Fitting a minibinder to a nematode bromodomain-containing protein

A phenylalanine near the C terminus is the landmark of this site on a bromodomain-containing protein from Strongyloidea. It sits on a largely helical, hydrophobic face bordered by arginines. The structures and binding effects described here were all computed, not measured.

Target: MSDAIEKLSVRDTVEPFAYPVSLEAFPDYAANIDYPVDLDTIANRLRSGFYRRLKSLHQDIRHIAIAAEQFNEPTSAIVRNSRVVVETLIRFSR

Starting binder: PSKMALIPFRIKYFEKKGDPEMVKKLKRLARKLKAVLEAPPSPETEDKLEEIFLANAAILLKAVINDPEFVEANIEFLNN

The two are predicted to dock like this:
Amino acid sequence: MSDAIEKLSVRDTVEPFAYPVSLEAFPDYAANIDYPVDLDTIANRLRSGFYRRLKSLHQDIRHIAIAAEQFNEPTSAIVRNSRVVVETLIRFSR
Amino acid sequence: PSKMALIPFRIKYFEKKGDPEMVKKLKRLARKLKAVLEAPPSPETEDKLEEIFLANAAILLKAVINDPEFVEANIEFLNN
Repeated sequence: MSDAIEKLSVRDTVEPFAYPVSLEAFPDYAANIDYPVDLDTIANRLRSGFYRRLKSLHQDIRHIAIAAEQFNEPTSAIVRNSRVVVETLIRFSR
Repeated sequence: PSKMALIPFRIKYFEKKGDPEMVKKLKRLARKLKAVLEAPPSPETEDKLEEIFLANAAILLKAVINDPEFVEANIEFLNN
């Protein structure tokens, strides 16, 4: 029971950033966000050889949190979670 | 724990999970990394290291999206 709850909590932390933000659900998103990006887009770029340096990959990962900060209240749960995701991925990829 | 220990840790993780294709990919990546680290340093070996780290990151991102248990395991390993 508690292990399943913990797995859902981590899944909930990552899920908002896994795929592109729906412009149907959030029609003003593109106008308000300088550089929209998500984990699936980054993974596809990585597989296709778009990144030549780890630093370039990390720059795109950091934009996940930047976009969350641009669209949401700075103290919101989604912004805090975006920062956790970014920090975790940078640590995992080094 | 050393960040260089992540590949062996991840191999053990996927062995336990029963994912032999991921284990094969990670073992191949570990062999490539060992070969590059044993070679004399050069701009070519630096480029190869970047390629290897990017390949490792590709495996990681796919697993992170699909496997919250993997995320938890890596966090625990890095914190101990």

That phenylalanine is F92. The 80-residue binder approached the site mainly with helices 3 and 4. Each round made swaps in the binder and was compared with the baseline, the best design so far.

Round 1 paired L54Y with N79D. The binder's L54, on helix 3, nestled among target L46, Y51, R52, R53, L54 and L57, while N79 hydrogen-bonded to target R91. The predicted effect was unfavorable for binding. The tyrosine found backbone hydrogen bonds and D79 a salt bridge, but binder E50 lost its hold on target R53 and L54, perhaps displaced by the ring.

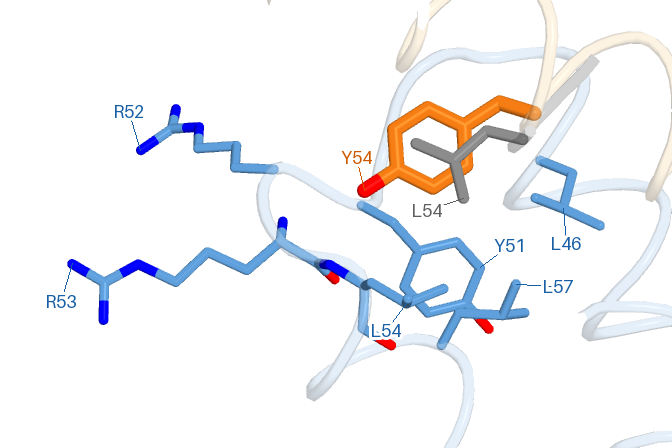
L54Y, with the old side chain gray, the new one orange, and target residues including L46, Y51 and L54 blue. The close-ups each come from a single predicted structure, whose polar contacts are dashed; the text goes by what most predictions agree on, which may be fewer bonds.

Round 2 tried R10L and E50D. R10, on helix 1, hydrogen-bonded to the backbone of target F92; E50 lay against target R53 and bonded to the backbone of target L54. In complex with the target, the variant was predicted to bind less favorably than the baseline. D50 gained a salt bridge to R53, but both backbone bonds disappeared, which may have cost more.

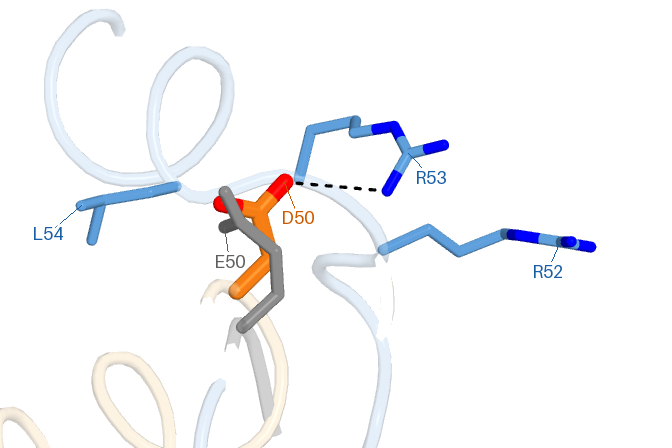
E50D beside target R52, R53 and L54.

Round 3 combined R10S, again at the F92 contact, with E72Y on helix 4, where the glutamate touched target K7 and V10 near the like-charged E6. The change was predicted to hurt binding. The serine only grazed F92, the tyrosine kept just V10, and helix 3 lost packing against target L89, plausibly outweighing any relief from repulsion.

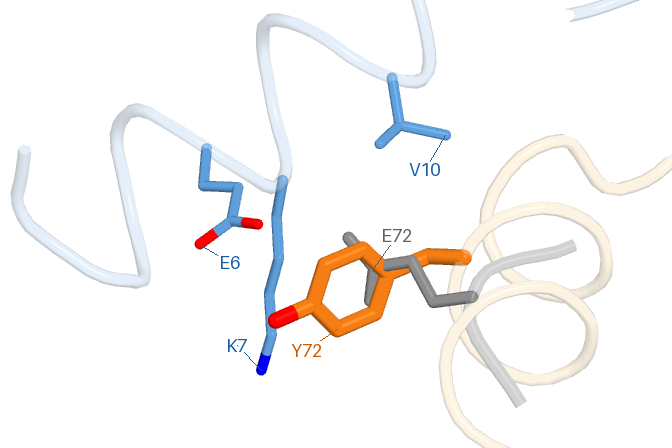
E72Y with target E6, K7 and V10.

Round 4 made L54E at the nestled leucine and N74W where the asparagine rested on target F92. The variant was expected to bind far less strongly. No reliable pose emerged; burying a carboxylate among leucines is a likely cost, though the tryptophan may share the blame.

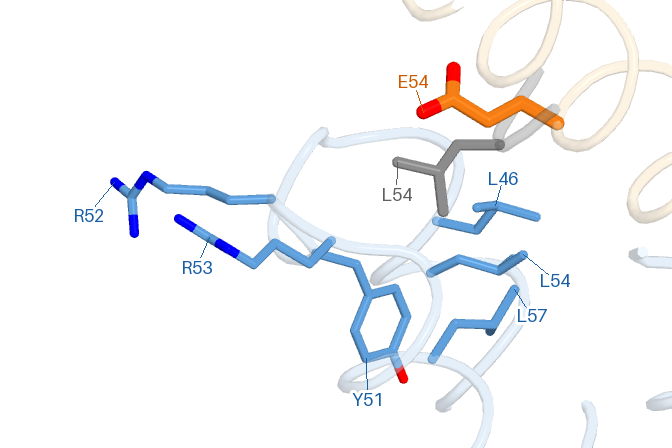
L54E among target L46, Y51, L54 and L57.

Round 5 brought L54M to the same pocket, with K3G removing a loop lysine that lay against the like-charged target R94. The computed effect was about neutral for binding. Methionine, flexible and nonpolar, kept most of the leucine's contacts, and the glycine made a backbone hydrogen bond with R94. The baseline stayed.

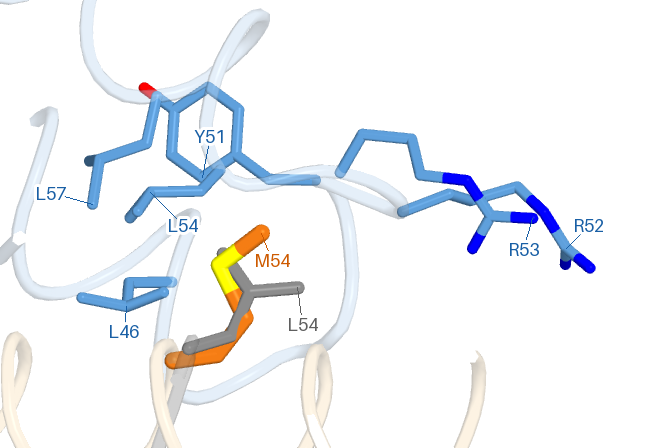
L54M with target L46, Y51, R53 and L57.

Round 6 tested L61R and V71L. L61 touched target A43 and L89, and V71 touched target V10. The modelled complex was far less favorable than the baseline. Its pose was uncertain, but arginine seems a poor match for that nonpolar patch.

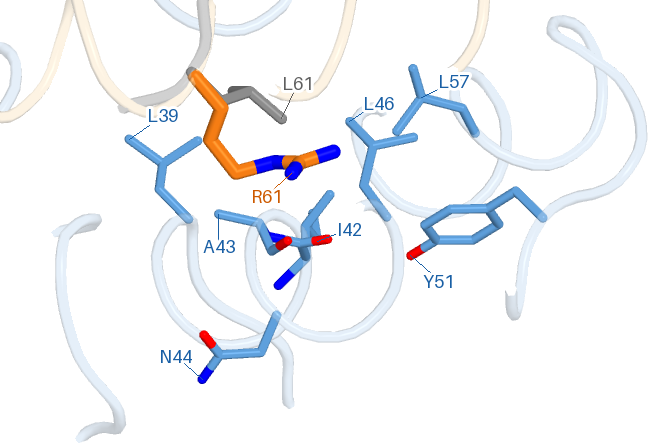
L61R, laid onto the earlier design's pose, near target L39, A43 and L46.

Round 7 combined E50K, L60F and N74F. E50 held target R53 and L54, L60 met target F92 and S93, and N74 also met F92. Together the swaps were predicted to hurt binding badly. With no dependable pose, I can only suspect repulsion from R53 or crowding around F92.

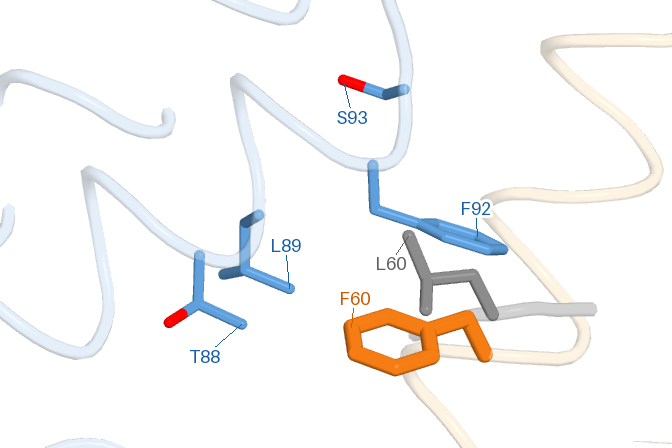
L60F near target L89, F92 and S93.

Round 8 paired A57M with L61Y on helix 3. The alanine hardly reached target L46, L57 and S93, and the leucine lay on target A43 and L89. The variant was expected to bind more strongly, and it became the baseline. M57 packed against all three of the alanine's neighbors plus L89. Y61 spread across target L39, I42, A43, L46 and L89 and hydrogen-bonded to the L39 backbone. Together they apparently filled spare room, although binder R10 lost its bond to F92.

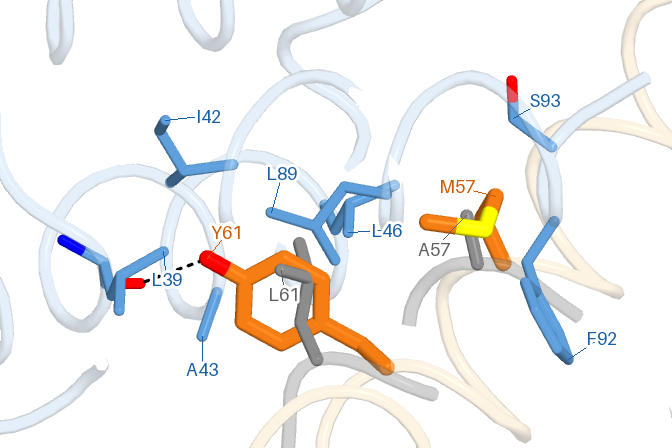
L61Y and A57M against target L39, I42, A43, L46 and L89.

Round 9 tried E50D, at the contact with target R53 and L54, and K62E, where the lysine sat near target R47. The predicted effect was roughly neutral. D50 kept the backbone bond and E62 formed a salt bridge with R47, but exposed ion pairs often earn little in water. Neither swap was kept.

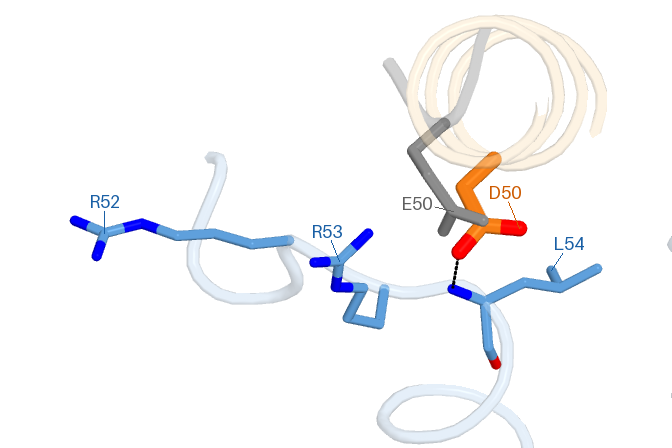
E50D with target R52, R53 and L54.

Round 10 made L54H, in the pocket by target Y51 and L57, and E72D, near target E6. This variant was predicted to bind far less favorably than the baseline. It had no trustworthy pose; a polar ring may be ill suited to the leucine's pocket.

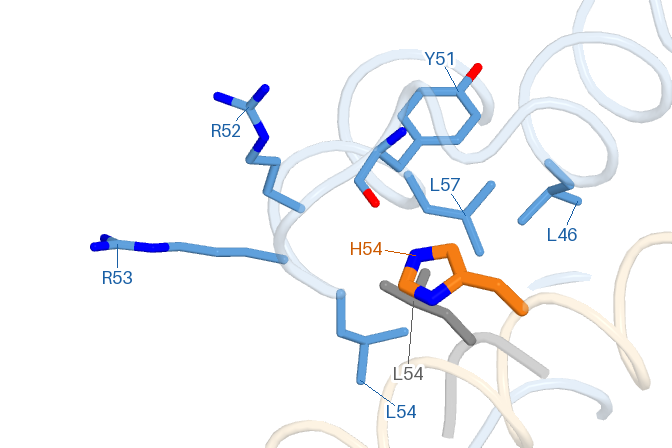
L54H among target Y51, L54 and L57.

Round 11 combined R10Q, L54F and I65L. R10 now only brushed target F92, L54 occupied its pocket, and I65 touched target L39 and L89. The change was computed to hurt binding severely. No pose was secure enough to show why, though the phenyl ring may have fitted poorly.

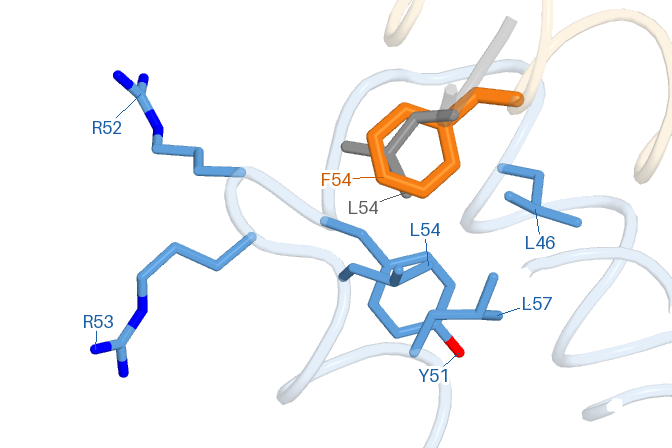
L54F with target L46, Y51 and L57.

Round 12 paired F53A with V71I, whose original side chains touched target L54 and F92 respectively. The variant was expected to bind less strongly. A53 still reached L54, I71 shifted to target V10, and binder Y61 lost its backbone hydrogen bond. That loss or the smaller surface of alanine could be responsible.

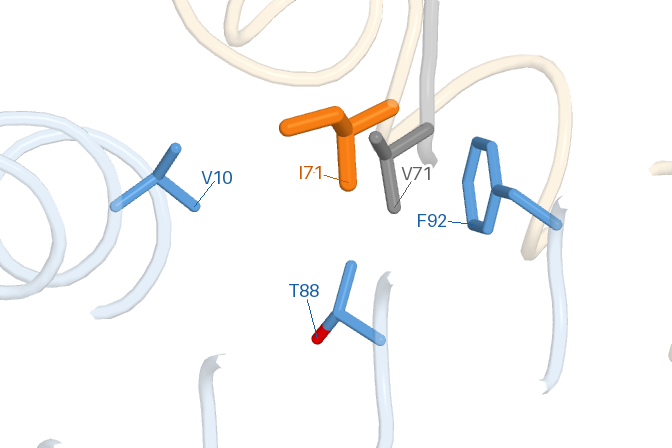
V71I near target V10, T88 and F92.

Round 13 made A58L, Y61I and E72L. A58 touched target L46, Y61 covered the patch from target L39 to L89, and E72 sat near target E6. The predicted effect was favorable for binding, and all three were carried forward. L58 reached target A43, L46 and R47, taking over some of the tyrosine's territory as I61 drew back to L39. L72 lay against target E6, K7 and V10 without the charge conflict. Redistributed bulk and reduced repulsion may both have helped.

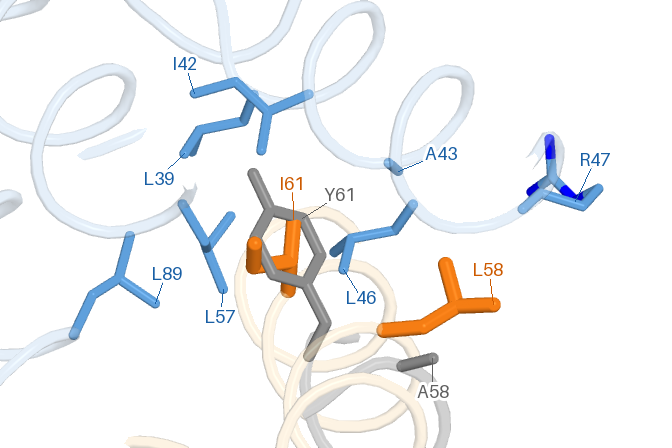
Y61I and A58L with target L39, A43, L46 and R47.

Round 14 tried I61M and N74P, at the contacts with target L39 and F92. The variant's computed binding was far less favorable than the baseline's. M61 actually touched more, adding target I42, A43 and L89, but P74 made no lasting contact. I suspect the proline, which lacks the amide hydrogen a helix needs.

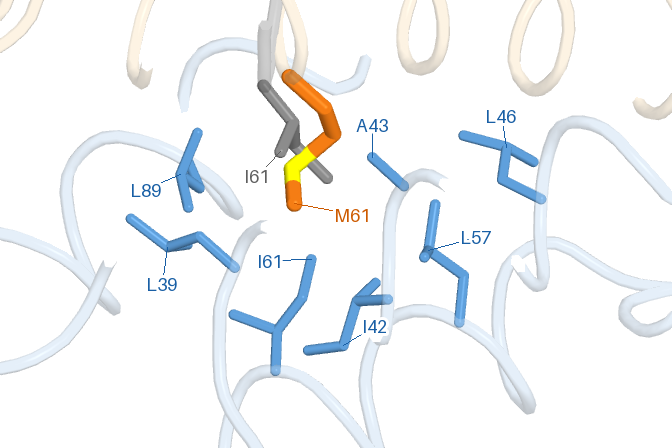
I61M among target L39, I42, A43 and L89.

Round 15 introduced I61E and V71E, where I61 met target L39 and V71 met target V10 and F92. The change was predicted to hurt binding greatly. No convincing pose formed, consistent with the cost of pressing charges against nonpolar surface.

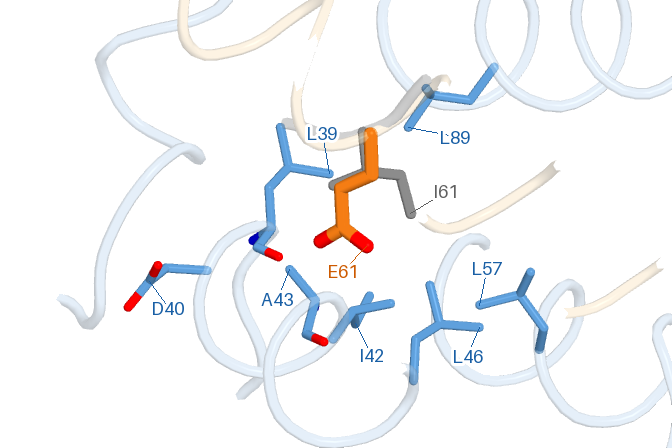
I61E, laid onto the earlier design's pose, near target L39, D40 and L89.

Round 16 paired L54V, in the leucine's pocket, with P68F, where the helix 4 proline touched target K7, V10 and R11. The variant was expected to bind far less strongly. The pose shifted: F68 lay on target V10, T13, V14 and V84, while V54 retained only target L46 and binder E50 lost its contacts. Shrinking one anchor while enlarging another may have tipped the binder.

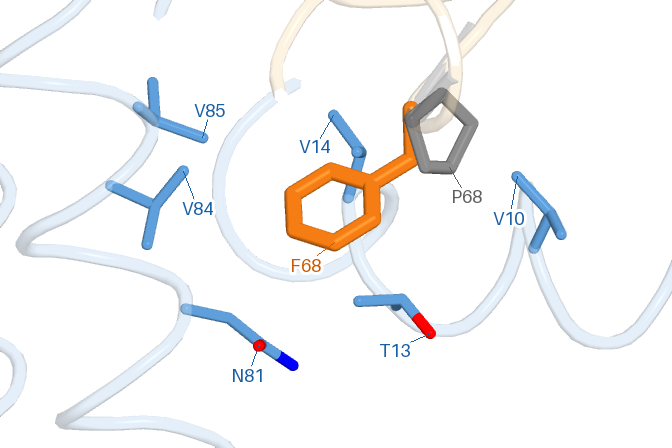
P68F by target V10, T13, V14 and V84, with the old binder laid onto the new pose.

Round 17 combined E50V, F53V and K62W. E50 held target R53 and the L54 backbone, F53 touched that same leucine, and K62 neighbored target R47. The computed effect was strongly unfavorable. V53 kept its contact, but V50 did not make the hydrogen bond, W62 found no steady partner, and binder L54 slipped off target R52 and R53. That end of the interface seems to have loosened.

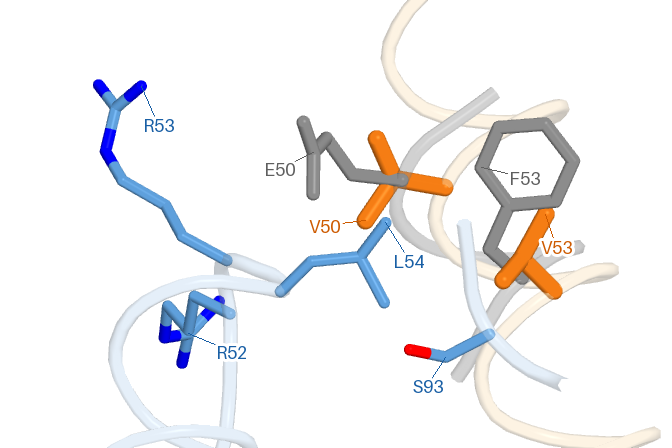
E50V and F53V near target R52, R53 and L54.

Round 18 made L6K and N74L. L6, on helix 1, skimmed target F92 and R94, and N74 rested on F92. The variant was predicted to bind more favorably and became the baseline. K6 lay along F92 and hydrogen-bonded to the backbone of target R91, while L74 covered target T88 and F92. Binder N56 gained a bond to the F92 backbone as R10 lost its own. Better enclosure of the ring is a plausible reason.

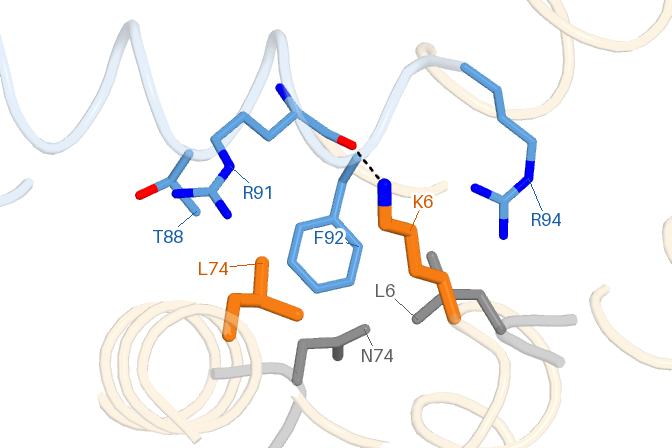
L6K and N74L around target T88, R91, F92 and R94.

This was the best design overall, with a confidently modelled interface and far better predicted binding than the start. It carried L6K, A57M, A58L, L61I, E72L and N74L.

Final binder: PSKMAKIPFRIKYFEKKGDPEMVKKLKRLARKLKAVLEAPPSPETEDKLEEIFLANMLILIKAVINDPEFVLALIEFLNN

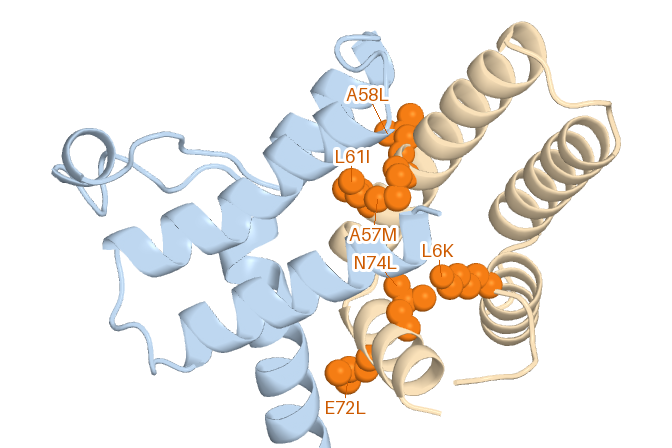
The final complex, with the target pale blue, the binder pale orange and the changed side chains as orange spheres.

Because swaps always came in groups, individual preferences remain inferences. The predictions favor a hydrophobic face on binder helix 3: leucine, or possibly methionine, at 54 in the pocket by target L46, Y51 and L57, then methionine at 57, leucine at 58 and isoleucine at 61 across target L39, A43, L46 and L89. They favor enclosing target F92 with leucines at binder 60, 74 and 78, with lysine at 6 reaching the neighboring backbone. At the edges, they favor an acid at binder 50 beside target R53, and leucine at 72 near target E6 and V10.

The designs predicted to fare worst suggest avoiding charges at binder 54, 61 and 71, rings or valine at 54, and proline or large aromatics at 74. Added salt bridges did not bring a predicted gain; the gains came mostly with nonpolar side chains that fitted the available room.